User: My target is a Sigma 54 modulation protein / S30EA ribosomal protein from Nitrobacteraceae: MQIAPEITFEGSESSDAARSQILSEIERLETHHHRITGCRVKVIAPSHKHRHGVGFQVHIWLTMPPHENIVVNQSGTNDVRHEHAQVAIKDAFAALRRQVDSLAA

My starting binder is an antibody Fv: VH: QVQLVQSGAEVKKPGASVKVSCKASGYTFTDFNINWMRQAPGQGLEWMGWISPKDGETTYADKFQGRVTFTLDTSISTAYMELSRLRSDDTAVYYCARDNSVNIFVGFDKWGQGTLVTVSS VL: DVVMTQSPLSLPVTLGQPASISCRSSQSLDDDFFGSFLHWYLQKPGQSPQLLIYLASNRQWGVPDRFSGSGSGTDFTLKISRVEAEDVGVYYCMQSRQAPYTFGQGTKLEIK

In silico complex, binder last:
Amino acid sequence: MQIAPEITFEGSESSDAARSQILSEIERLETHHHRITGCRVKVIAPSHKHRHGVGFQVHIWLTMPPHENIVVNQSGTNDVRHEHAQVAIKDAFAALRRQVDSLAA
Amino acid sequence: QVQLVQSGAEVKKPGASVKVSCKASGYTFTDFNINWMRQAPGQGLEWMGWISPKDGETTYADKFQGRVTFTLDTSISTAYMELSRLRSDDTAVYYCARDNSVNIFVGFDKWGQGTLVTVSS
Amino acid sequence: DVVMTQSPLSLPVTLGQPASISCRSSQSLDDDFFGSFLHWYLQKPGQSPQLLIYLASNRQWGVPDRFSGSGSGTDFTLKISRVEAEDVGVYYCMQSRQAPYTFGQGTKLEIK
């Protein structure tokens, strides 16, 4: 891995599994996008309150000069699978990949 | 070639309704929320609310709550804004704009061309 | 609602000279991860608004480097290092810290 990503957890303790998944996603991105110089990720646990459609939120701030920073905020799915951080992380990185790939086109 | 293309200008009488369309192309429709703004002639911009194409959730500015409805047709990547019980002070150019799906933090990086709605008796 | 106040509202500038626009919010726009939820738009005559600066200081793709944004908390500034004829229009700041999202009144930049 070329970069030293910043990974933080809000509203829950950090998870070794979630951290490893995020590092794997970043490494996969670096394989195809050599200009990536930074990646910041925050995983936000859902509230105690019963709120339909709210699960884990994943914020990503990717730095890829000479282009602008790329920002992804993954939340707001009606899919109950976002009760699990793993799914929220996967979906956030899929959205990020689509945006990064469109810049390379 | 990200584009948001809006429906054409409308002339309405007070009390009627108007429905403005916003067709998206060049990107994954479910990755970005659609926001609606308006601008009265010679005035500034006013946010009306947003709709999420991923799950259909909406937020309306209090000023428009009860008069505005946002809807979608995801099969054609199109968002709609319907404003009812029109008044003369609803005369404005109406804009759609995208932000990242639920990323209300990045601002609106692409705007439609605007739709003039004129409400006159 | 978060009130956004721009200054000046009218800004006549000589070509090639710098310009500065102030935006003040009624409450802090800061976030510990993203910076500040403050964005700048330009609406050229007869056009839709276009994003210039997002999250206070980040230049949108395709925006010339003569445009820069700065500030935090409640005080923000947009600067143009050398004004060109194509920079004419109305500049708006907008906050997205909380709904309803709100715009400043606009600053009309003109060449004198």

How does it sit on the target?

Reply: Every structure and effect here comes from computational prediction, not measurement. Numbering runs sequentially along each chain.

The antibody mainly covers the target's strands. Light Phe33, Phe34 and Leu55 gather around target Trp61, while the heavy CDR3 loop lies along target Val71 to Asn73. Salt bridges join heavy Asp31 to target Arg98, on a helix, and light Asp32 to target Lys42.

User: Heavy Asn100, in CDR3, hydrogen-bonds to the backbone of target Val71. Does Asn100Arg weaken or strengthen binding?

Reply: It strengthens predicted binding and is carried forward. Arginine forms a salt bridge with target Glu68 and a hydrogen bond to the target Asn69 backbone, while heavy Ser101 now bonds to the backbone of target Val71 and Val72. Arginine's reach and charge probably suit this acidic spot.

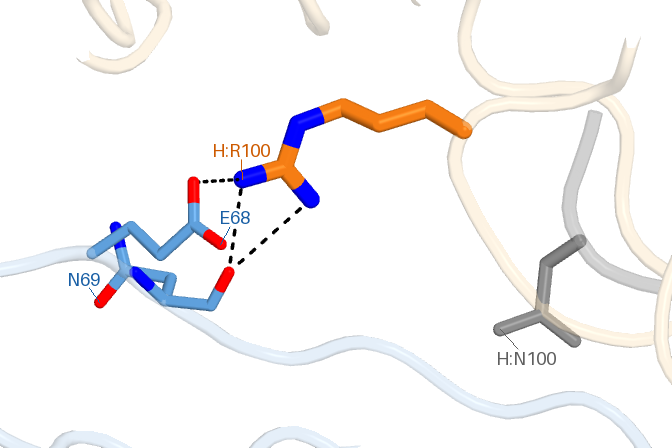
Heavy Asn100Arg beside target Glu68 and Asn69, with the old side chain gray, the new one orange and target residues blue. Throughout, dashed lines are the polar contacts of just the one model drawn; the text follows the consensus of the predictions, so the two can differ.

User: Next to that serine, heavy Val102 touches target Val72 and Ala95 and pairs backbones with Asn73. Is binding lower or higher after heavy Ser101Gly plus Val102Ile?

Reply: Higher, as modelled, and both mutations join the best design so far. The serine's hydrogen bonds go, but Ile102 pairs backbones with both target Val71 and Asn73 and extends its packing to Gln99. Glycine may let the loop settle while isoleucine fills space between strand and helix, though their contributions cannot be separated.

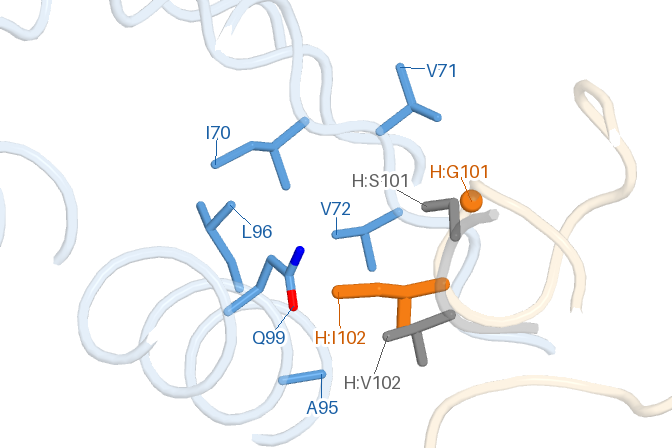
Heavy Ser101Gly and Val102Ile with target Val71, Val72, Ala95 and Gln99.

User: Heavy Val106 rests against target Val71. How should Val106Phe rank against the best design so far?

Reply: Below it in predicted binding. Phenylalanine still meets target Val71, but light Phe34 loses its contact there and heavy Asn103 loses a hydrogen bond to target Asn73. The larger ring probably crowds its neighbors.

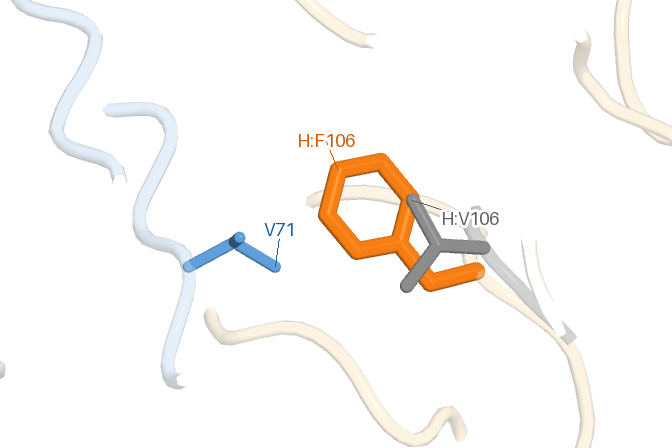
Heavy Val106Phe beside target Val71.

User: Heavy Arg100 bonds to the target Asn69 backbone, and light Arg59, in CDR2, has no steady contact. I need to at least match the best design so far. Does heavy Arg100Tyr with light Arg59Tyr clear that bar?

Reply: No, it is predicted to fall short. Tyr100 keeps the hydrogen bond and leans on target Asn69, while Tyr59 only grazes target His67. Losing positive charge near target Glu68 may hurt, but either mutation could be responsible.

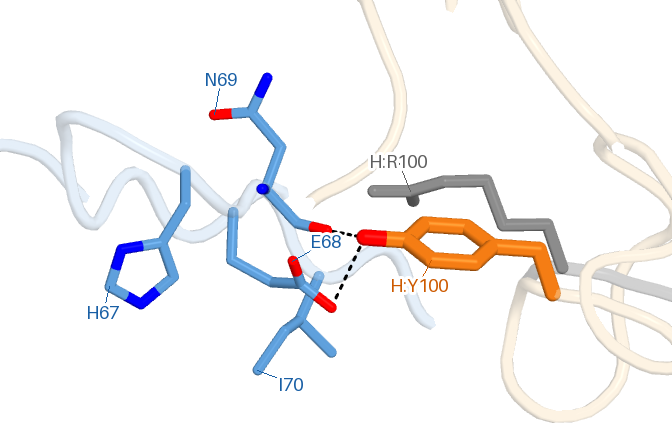
Heavy Arg100Tyr with target His67, Glu68, Asn69 and Ile70.

User: Light Gln60, also in CDR2, makes no lasting target contact. With Gln60Ala, should we expect improvement?

Reply: No, expect a large decline. Alanine just brushes target Glu68, heavy Arg100 packs against that glutamate, and heavy Asn103 loses its hydrogen bonds to target Asn73. The local contacts do not explain so large a loss; glutamine may support the antibody's own structure.

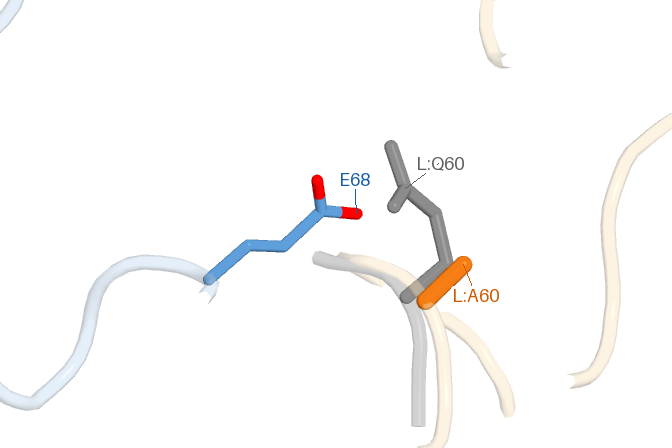
Light Gln60Ala beside target Glu68.

User: Light Phe34, in CDR1, lies against target His59, Trp61 and Val71. Does light Phe34Trp together with Gln60Ala weaken or strengthen binding?

Reply: It weakens computed binding, so neither is kept. Tryptophan covers the same residues, while heavy Asp109 comes close to the like-charged target Glu68. The decline is smaller than with Gln60Ala alone, suggesting that the larger ring partly compensates.

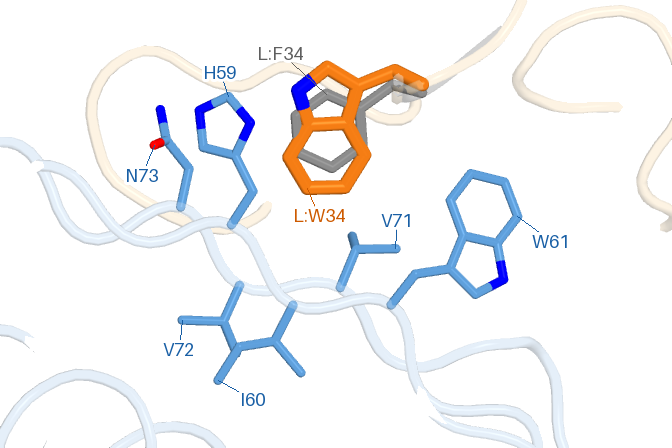
Light Phe34Trp with target His59, Trp61 and Val71.

User: Light Tyr54, a framework residue, hydrogen-bonds to target Asn69. Is binding lower or higher after Tyr54Asn?

Reply: Lower, the prediction says. Asparagine holds no steady contact with the target. Although it can form hydrogen bonds, it is probably too short to span this gap.

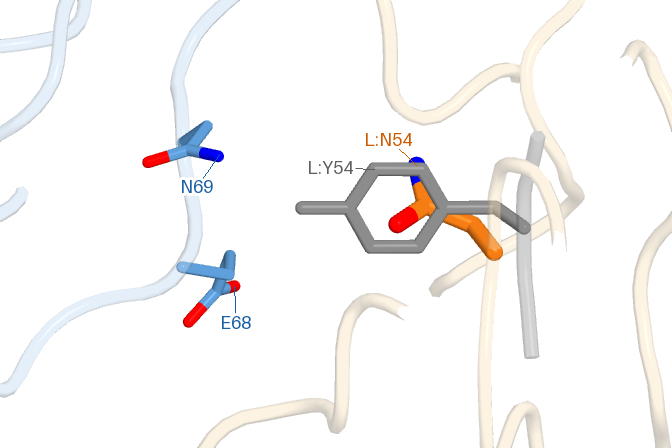
Light Tyr54Asn with target Glu68 and Asn69.

User: Back to heavy Arg100 and its bond to the target Asn69 backbone. Where does Arg100Tyr alone rank?

Reply: Below the best design so far, as modelled. Tyrosine only skims target Asn69, Ile70 and Gln99. This substitution is thus unfavorable by itself, plausibly because a flexible, positive side chain suits the site better than a rigid, neutral ring.

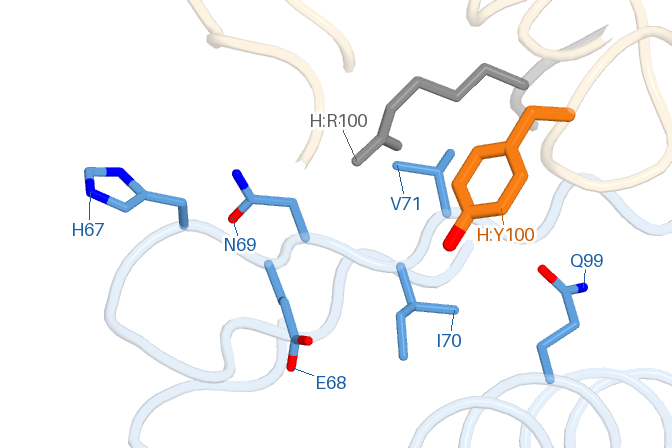
Heavy Arg100Tyr with target Glu68, Asn69, Ile70 and Gln99.

User: Heavy Asp31, in CDR1, pairs with target Arg98, and light Tyr54 bonds to target Asn69. Is a variant with heavy Asp31Gln and light Tyr54Glu at least as good as the best design so far?

Reply: No, it is predicted to fall far short, with a placement too uncertain to read contacts from. Glutamine removes the salt bridge's negative partner, and glutamate might repel target Glu68. Either could contribute.

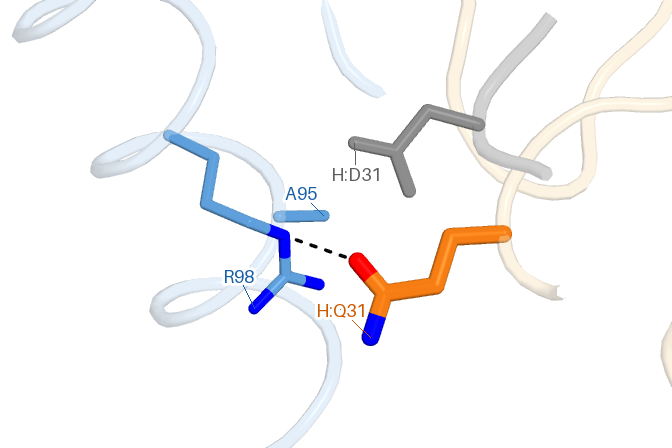
Heavy Asp31Gln with target Ala95 and Arg98.

User: Heavy Arg100 holds the target Asn69 backbone, while heavy Gly101 hardly meets target Val71. Should Arg100Ser with Gly101Arg improve the binder?

Reply: No, expect a steep decline. Ser100 makes no stable contact, and Arg101 takes over the backbone bond and lies against target Ile70 and Val71. However, heavy Ile102, heavy Asn103 and light Tyr54 lose hydrogen bonds to target Val71, Asn73 and Asn69, respectively. Shifting the arginine seems to disturb the loop's pairing with the strand.

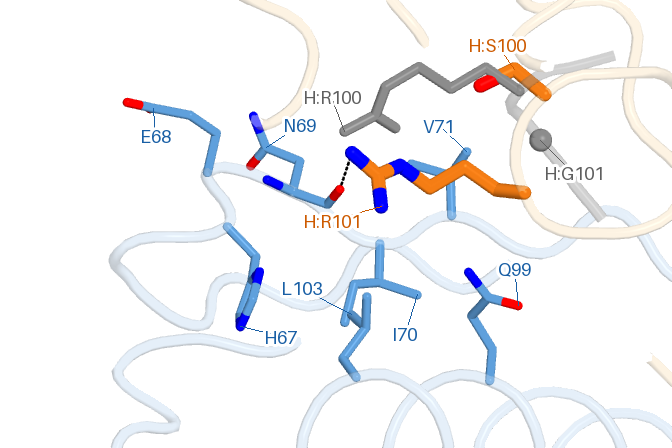
Heavy Arg100Ser and Gly101Arg with target Glu68, Asn69, Ile70 and Val71.

User: Heavy Thr28 grazes target Arg98. Light Phe33 bonds through its backbone to target Arg40 and covers target Arg40 to Lys42 and His59 to Trp61. Does heavy Thr28Glu with light Phe33His weaken or strengthen binding?

Reply: It greatly weakens predicted binding, and no reliable pose emerges. The smaller, more polar histidine may be a poor substitute across that broad patch, but its effect is not isolated from the glutamate's.

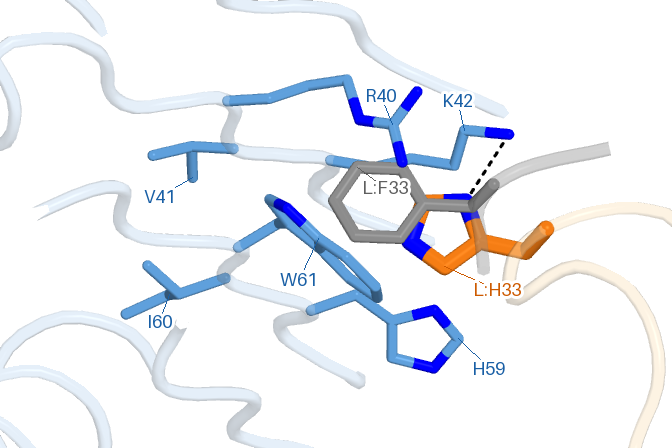
Light Phe33His with target Arg40, Lys42, His59 and Trp61.

User: Heavy Asp31 bridges to target Arg98, and light Phe34 contacts target His59, Trp61 and Val71. Is binding lower or higher after heavy Asp31Trp plus light Phe34Val?

Reply: Much lower by prediction, and the antibody cannot be placed with confidence. The pair removes both a charge partner and an aromatic surface, and either loss might account for the drop.

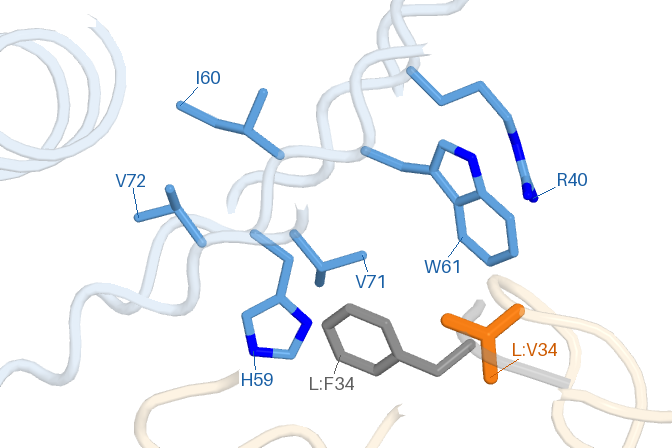
Light Phe34Val with target His59, Trp61 and Val71.

User: Light Leu55, in CDR2, sits against target Trp61. How does Leu55Trp rank against the best design so far?

Reply: Far below it in computed binding. There is no dependable pose to inspect, but a bulky indole probably cannot fit where leucine meets the target's tryptophan.

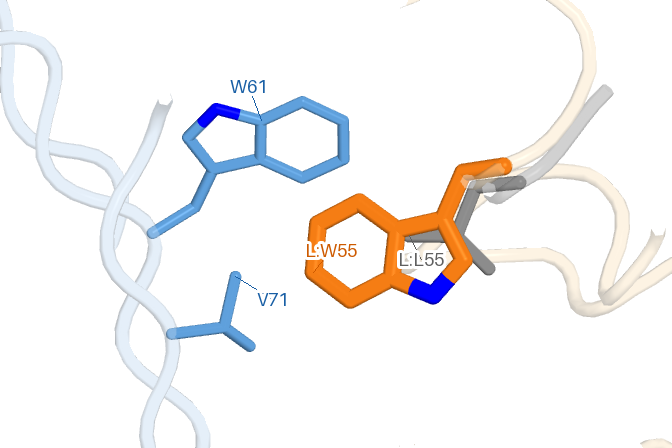
Light Leu55Trp with target Trp61 and Val71.

User: Heavy Asn103 bonds to target Asn73 through both backbone and side chain, and light Phe34 rests on target His59, Trp61 and Val71. Does heavy Asn103Gly with light Phe34Trp at least match the best design so far?

Reply: Yes, it is predicted to surpass it, and both mutations are carried forward. Gly103 keeps the backbone bond, Trp34 adds target Ile60 to the old contacts, and heavy Phe32 meets target Gln99. Broader aromatic packing likely helps, consistent with tryptophan softening the light Gln60Ala decline, but glycine's share is unknown.

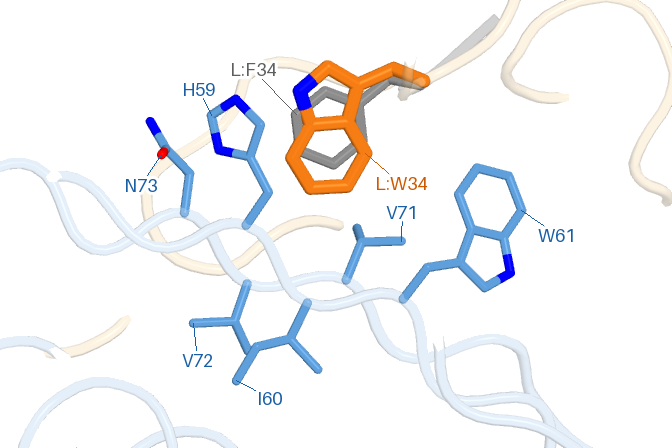
Light Phe34Trp with target His59, Ile60, Trp61 and Val71.

User: The light chain's own Trp61, in CDR2, touches target His67. Should we expect improvement from light Trp61Ser?

Reply: No, expect no meaningful change, so tryptophan stays. Serine hydrogen-bonds to target Glu68 instead, and heavy Phe32 loses contact with target Gln99. The new polar contact may offset the lost packing.

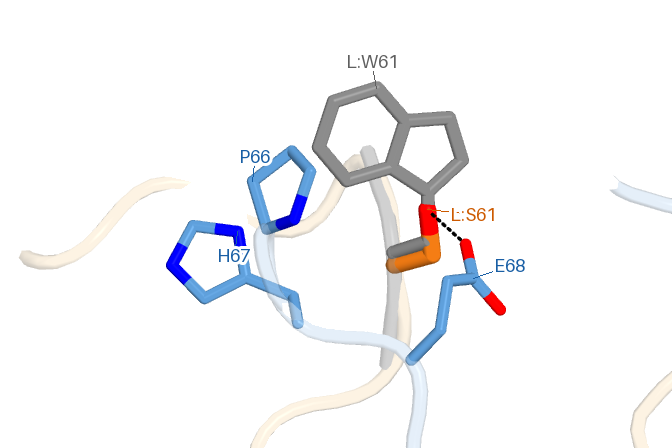
Light Trp61Ser with target Pro66, His67 and Glu68.

User: Which design ranks highest overall?

Reply: The one combining heavy Asn100Arg, Ser101Gly, Val102Ile and Asn103Gly with light Phe34Trp: VH: QVQLVQSGAEVKKPGASVKVSCKASGYTFTDFNINWMRQAPGQGLEWMGWISPKDGETTYADKFQGRVTFTLDTSISTAYMELSRLRSDDTAVYYCARDRGIGIFVGFDKWGQGTLVTVSS VL: DVVMTQSPLSLPVTLGQPASISCRSSQSLDDDFWGSFLHWYLQKPGQSPQLLIYLASNRQWGVPDRFSGSGSGTDFTLKISRVEAEDVGVYYCMQSRQAPYTFGQGTKLEIK

Its predicted binding is far better than the starting design's, and its interface is modelled with confidence.

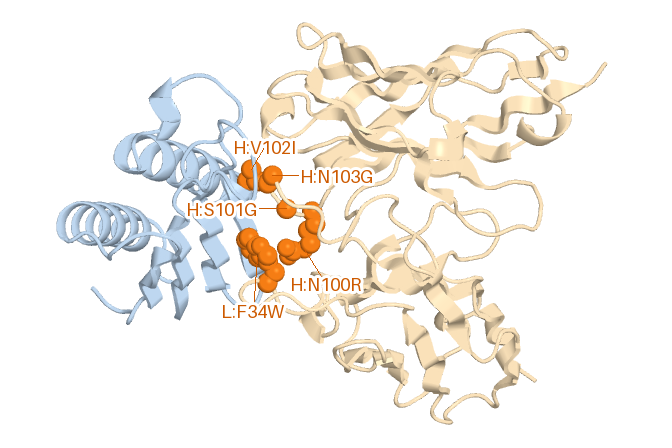
The whole final complex, with the target pale blue, the binder pale orange and side chains that differ from the start as orange spheres.

User: What does this target want from a binder?

Reply: The predictions favor a heavy CDR3 that pairs backbones with target Val71 and Asn73. They prefer a long, positive side chain at heavy 100 near target Glu68, and a hydrophobic isoleucine at 102 flanked by glycines, although those three residues are assessed only in combinations.

Around target Trp61, they favor aromatic rings at light 33 and 34 and the modest bulk of leucine at light 55. Light Tyr54 supplies the reach to target Asn69, while acidic heavy Asp31 and light Asp32 complement target Arg98 and Lys42. Light 61 tolerates either tryptophan or serine.

They disfavor larger rings at heavy 106 or light 55, tyrosine at heavy 100, moving the arginine to heavy 101, and shortening light Tyr54. They also favor keeping light Gln60 over alanine, even though that glutamine makes no steady contact with the target.